Q: A phenylalanine flanked by glutamates and serines marks this site on the RGS domain of rat Regulator of G-protein signaling 7.

The target sequence is: GMDEALKDPVGREQFLKFLESEFSSENLRFWLAVEDLKKRPIREVPSRVQEIWQEFLAPGAPSAINLDSKSYDKTTQNVKEPGRYTFEDAQEHIYKLMKSDSYPRFIRSSAYQELL

The starting minibinder, our first reference, is: GMSRKEKKKQLKKDKDLFSEREDTIASHKRQLKLLQDKYDDIKGKSKEDAAEIFQLIENLKKKIEKAKMKRDKYKQEVKDLEAELN

Modelled complex:
Amino acid sequence: GMDEALKDPVGREQFLKFLESEFSSENLRFWLAVEDLKKRPIREVPSRVQEIWQEFLAPGAPSAINLDSKSYDKTTQNVKEPGRYTFEDAQEHIYKLMKSDSYPRFIRSSAYQELL
Amino acid sequence: GMSRKEKKKQLKKDKDLFSEREDTIASHKRQLKLLQDKYDDIKGKSKEDAAEIFQLIENLKKKIEKAKMKRDKYKQEVKDLEAELN
């Protein structure tokens, strides 16, 4: 399923290319950025949180993701005291969006079928 | 060019890609509807929040237009290949 594809570098690359073809790659790029944040040394976390916020969530973000109001409001508060899990709620929302819509369409795609 | 066999293979691919772009458009339109409803709910409550949602709406409309352009390109390629095979 999607969890296995996201753990495999080849699977991630192919899913990213599919999302690029649909003009929705920001969803996976955000998800991956948050995974990376969880693994960074603690001293790097505040600056990386700011980078993720500016790229994906801030007003006018160049790669804006679409979040529900509850997740967005919570994330806005969490950014004021940044940590590894600042974006946990947002990340889960985006994961569910991809799992319910983008991923089923990806596995039906001609690109995925050629991969098999 | 392409042999008759190669044209038939490409025709199948282009038909599949056309169908995939139709699915993309449908998915984006569903998301657009949700954003439009959210905008309608908030516009009387917060001008700042409404402006942010409006920008998301405009971005999604641009994505839909890009997907339609790709769909139309595949539709034209299908027409051209069908004409060559007849």

How are mutations in the binder judged?

A: Every structure and outcome here is a computed prediction, with no lab measurement behind it.

Q: What's the predicted binding outcome of T24R?

A: A large reduction. T24, on the binder's first helix, hydrogen-bonds to target E22 and rests against it. With arginine, no reliable complex emerges, perhaps because this spot needs threonine's small, hydroxyl-bearing side chain.

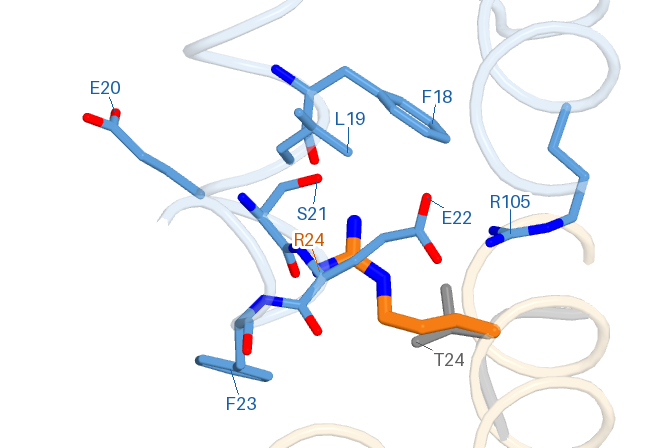
T24R laid onto the reference pose near target E22 and F23, with the old side chain gray, the new one orange and target residues blue. Each close-up shows one of several predicted models, with close polar atoms joined by dashes; the text counts only contacts that most of the models share.

Q: Should I expect K66F to boost binding?

A: No, expect a steep decline. K66, on the binder's second helix, lies against target F23, and the mutant cannot be placed with confidence. A rigid ring may fit poorly where a flexible chain sat.

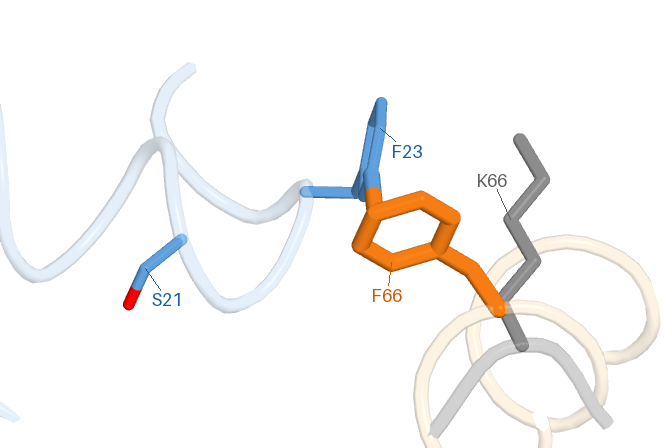
K66F beside target S21 and F23.

Q: How does K63E change predicted affinity for the target?

A: It probably lowers it sharply. K63, on the binder's second helix, touches target F23, hydrogen-bonds to its backbone and forms a salt bridge with target E26. Glutamate cannot donate that bond and would likely repel E26, which may explain why this design finds no dependable pose.

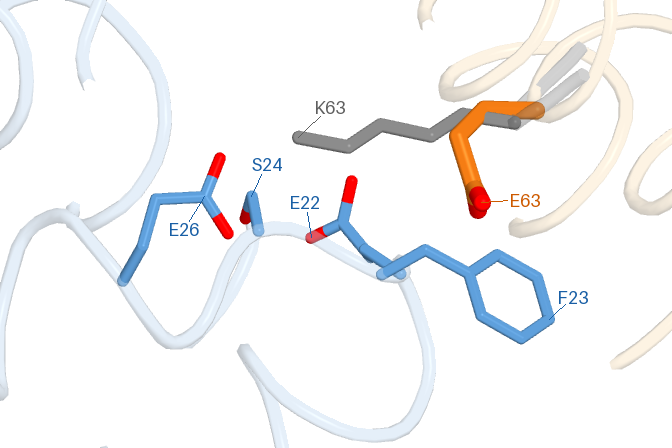
K63E laid onto the reference pose near target F23 and E26.

Q: What's the modelled outcome of R21D with K63R?

A: A large reduction in binding. Binder R21 only grazes target S21 and E22, so disturbing the richer contacts of binder K63 is the likelier cause, even with its charge preserved. Still, the placement is uncertain and neither mutation is isolated.

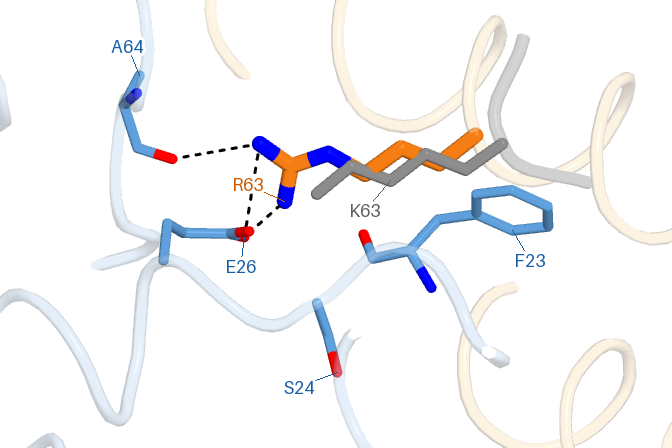
K63R with target F23, S24, E26 and A64.

Q: Should I expect E52V to strengthen binding?

A: Yes, a boost is predicted, and this design becomes the reference. E52, on the binder's second helix, leans on target P59, whereas valine just brushes target Y72. Binder S27 also loses its hydrogen bond to target R105, so the contacts don't explain the gain.

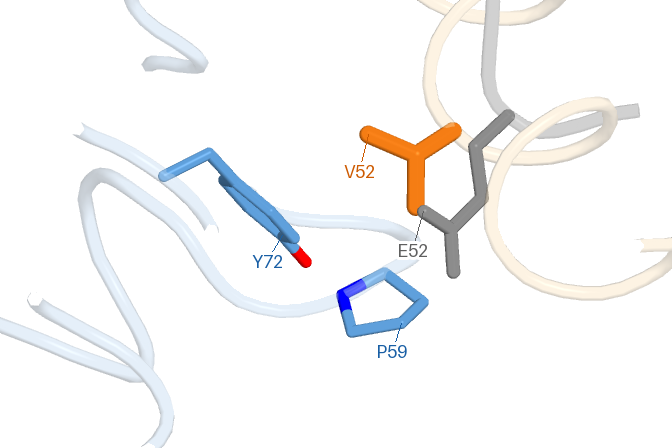
E52V near target P59 and Y72.

Q: What does E20P do to computed affinity?

A: It probably lowers it greatly. E20, on the binder's first helix, sits against target S109 and hydrogen-bonds to the side chain and backbone of target S110. Proline cannot reproduce those bonds and may distort the helix, and no clear binding arrangement remains.

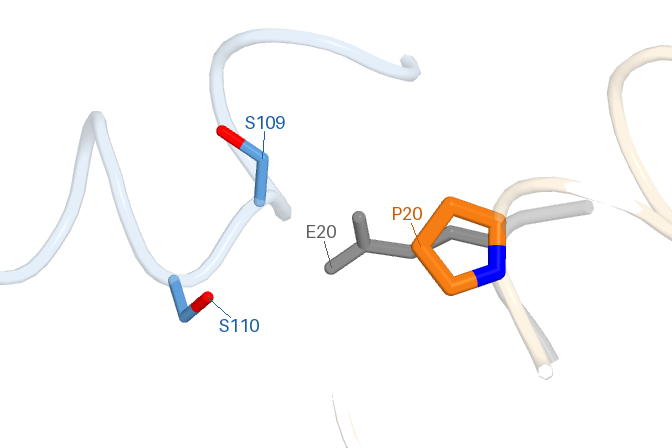
E20P beside target S109 and S110.

Q: What's the predicted outcome of Q55S with K63L?

A: A large reduction in binding, with no trustworthy pose. Binder Q55 hydrogen-bonds to the backbone of target G60, which serine may not reach. Leucine lacks the amine that binder K63 offers target F23 and E26. Either mutation could be responsible.

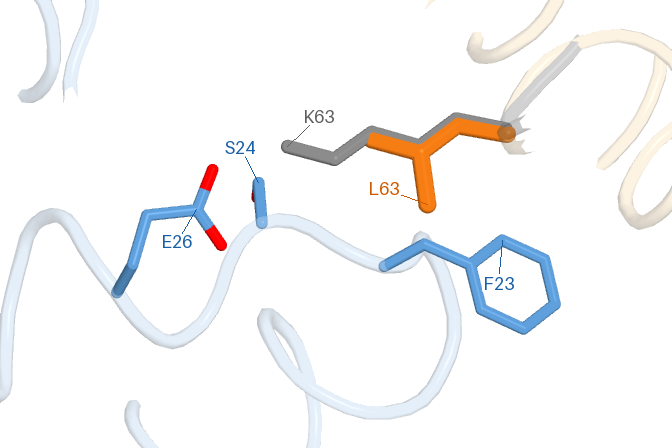
K63L laid onto the reference pose near target F23, S24 and E26.

Q: Should I expect a boost from T24V?

A: No, expect a severe decline, with the binder's position unresolved. Valine has nearly threonine's shape but cannot hydrogen-bond to target E22, which suggests that the hydroxyl itself matters.

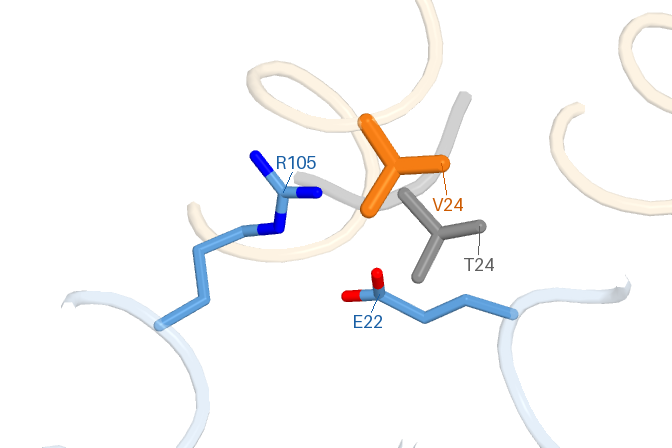
T24V with target E22 and R105.

Q: How do K38D and K66M together change predicted affinity?

A: They probably raise it, and both join E52V in the reference. K38, on the binder's first helix, only skims target L67 and D68, while aspartate settles against target S69 and hydrogen-bonds to its backbone and side chain. S69 lies at the start of a helix, where aspartate is often a good partner.

Binder M66 rests on target F23, as lysine did. Elsewhere, binder Q31 meets target L97 and binder I53 meets target S69, while binder L35 leaves target N66. This design alone cannot apportion the credit.

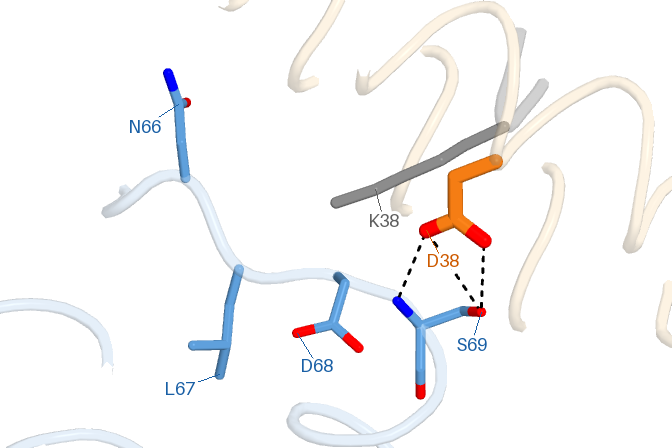
K38D beside target L67, D68 and S69.

Q: What's the computed binding outcome of E20H with L56M?

A: A large reduction. Histidine may fail to keep binder E20's bonds to target S110. Binder L56 lightly touches the target loop from A64 to L67, where methionine might fit less well. Without a credible pose, the cause stays open.

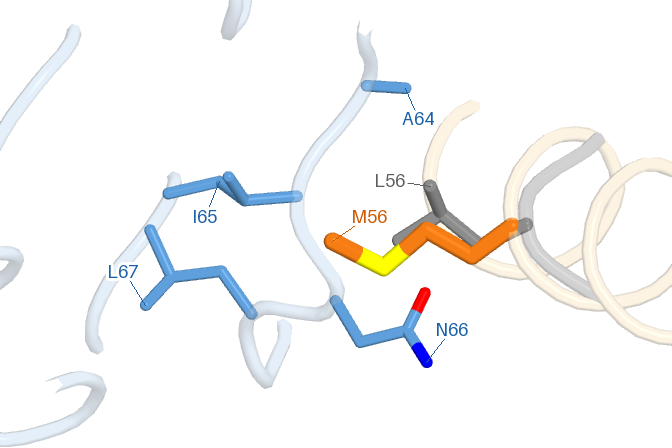
L56M laid onto the reference pose along target A64 to L67.

Q: Should I expect R30K to boost binding?

A: No, expect a sharp decline. R30, on the binder's first helix, forms a salt bridge with target D101, close to the positive target R105. Lysine keeps the charge but yields no reliable complex, so arginine's reach and broad bonding head may be needed.

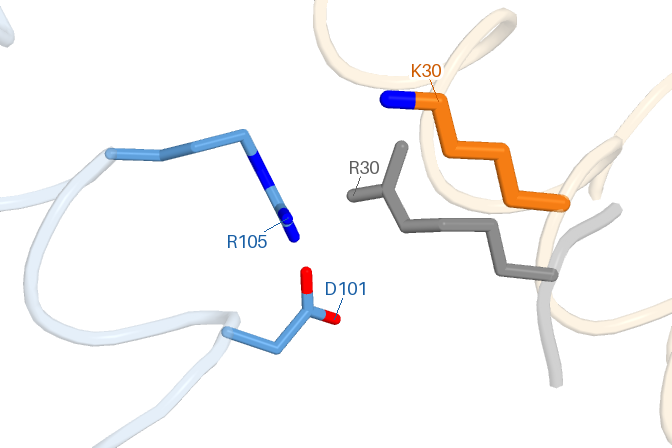
R30K with target D101 and R105.

Q: How does D49I change modelled affinity?

A: It probably raises it, and the mutation is added to the reference. D49, on the binder's second helix, sits near the likewise negative target D73. Isoleucine nestles against target S69, Y72 and D73, plausibly trading repulsion for close packing. Target N66 also gains a hydrogen bond from binder Q31 and regains contact with binder L35.

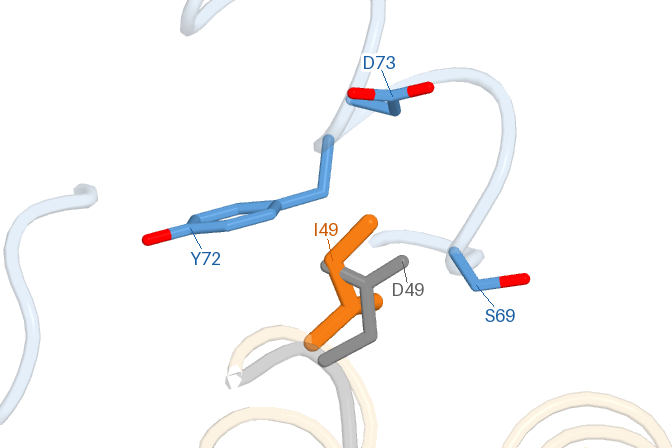
D49I with target S69, Y72 and D73.

Q: What's the predicted outcome of E20T with V52F?

A: A reduction in binding. Binder T20 touches target F18, giving up S109 and the bonds to S110. Binder V52 by now rests on target P59 and Y72, and phenylalanine meets L57 and Y72 instead.

Binder D23 picks up target R105 and a salt bridge with R108, and binder I53 reaches target D68. However, binder R30 loses its bridge to target D101, and binder L35 parts from target N66. The lost polar bonds may outweigh the gains, but neither mutation can be blamed alone.

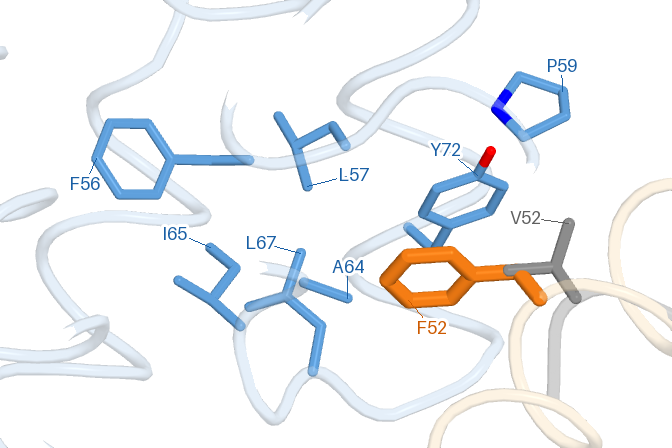
V52F among target L57, P59 and Y72.

Q: Should I expect R21M to improve binding?

A: No, expect essentially no change, so the reference stays. On the binder's first helix, arginine grazes target S21 and E22, and methionine grazes only S21, suggesting a peripheral position. Binder L35 loses contact with target N66 at no evident cost.

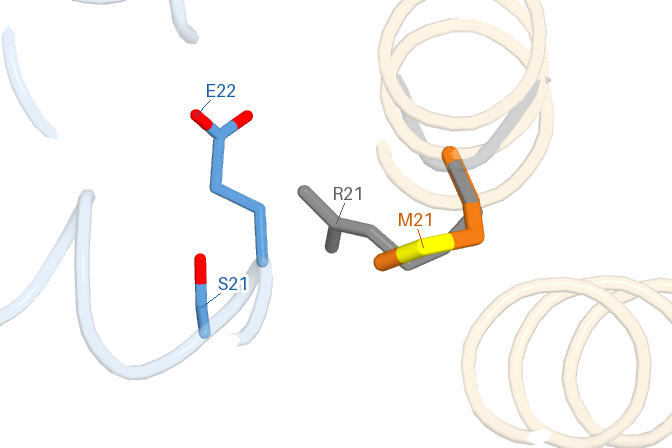
R21M near target S21 and E22.

Q: How does D23H affect predicted affinity?

A: It probably lowers it greatly. At this position on the binder's first helix, both side chains make only glancing contact with target R105, so the contacts don't account for the drop. Losing a negative charge near target R105 and R108 is one possible cause.

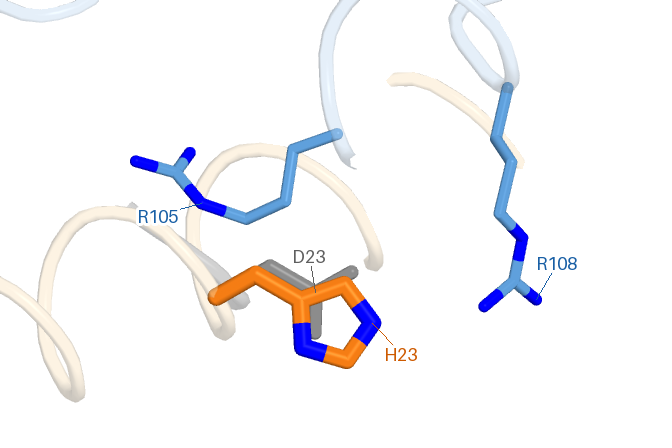
D23H near target R105 and R108.

Q: What's the modelled binding outcome of M66K?

A: No meaningful shift, so the reference keeps methionine. Both side chains lie against target F23. Binder D38 adds contact with target D68, and binder L35 loses target N66. Since restoring lysine matters so little, K38D probably supplied the earlier paired gain.

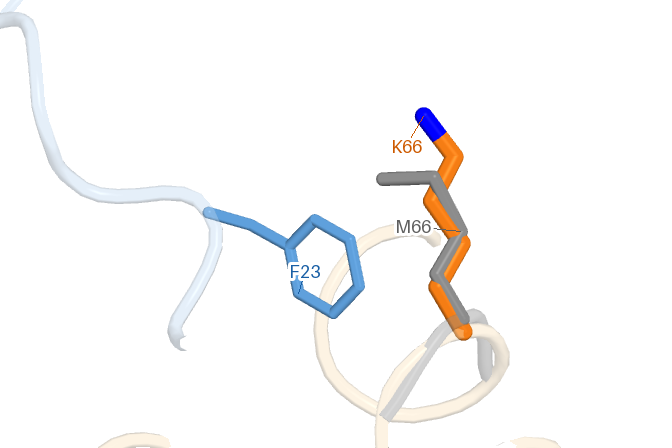
M66K beside target F23.

Q: Which design comes out best overall?

A: The one carrying K38D, D49I, E52V and K66M. It is predicted to bind far better than the start, with a confidently modelled interface.

Its sequence is: GMSRKEKKKQLKKDKDLFSEREDTIASHKRQLKLLQDDYDDIKGKSKEIAAVIFQLIENLKKKIEMAKMKRDKYKQEVKDLEAELN

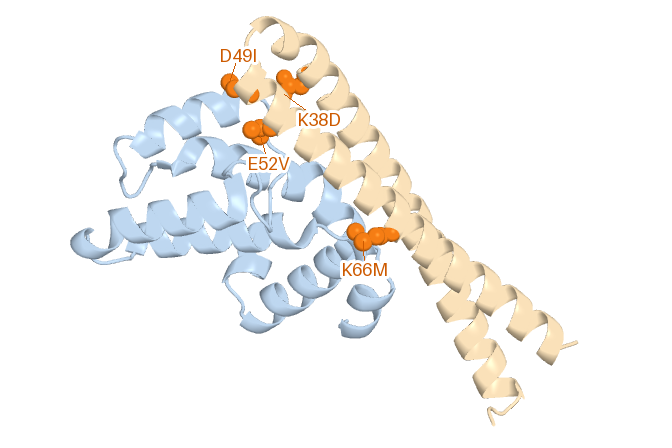
The whole final complex, with the target pale blue, the binder pale orange and side chains that differ from the start as orange spheres.

Q: What does this target want from a binder?

A: The predictions favor precise polar partners along the binder's first helix: E20 for target S110, the T24 hydroxyl for target E22, R30 for target D101 and D38 for target S69. They also favor keeping binder D23, despite its faint contact.

On the binder's second helix, they favor K63 for target F23 and E26, and a flexible lysine or methionine at 66 against that same phenylalanine. Branched hydrophobic residues, I49 and V52, suit the patch around target Y72.

They argue against acids at binder positions 49, 52 and 63, proline at 20 and phenylalanine at 66. Even swaps as conservative as T24V and R30K are expected to cost a great deal of binding.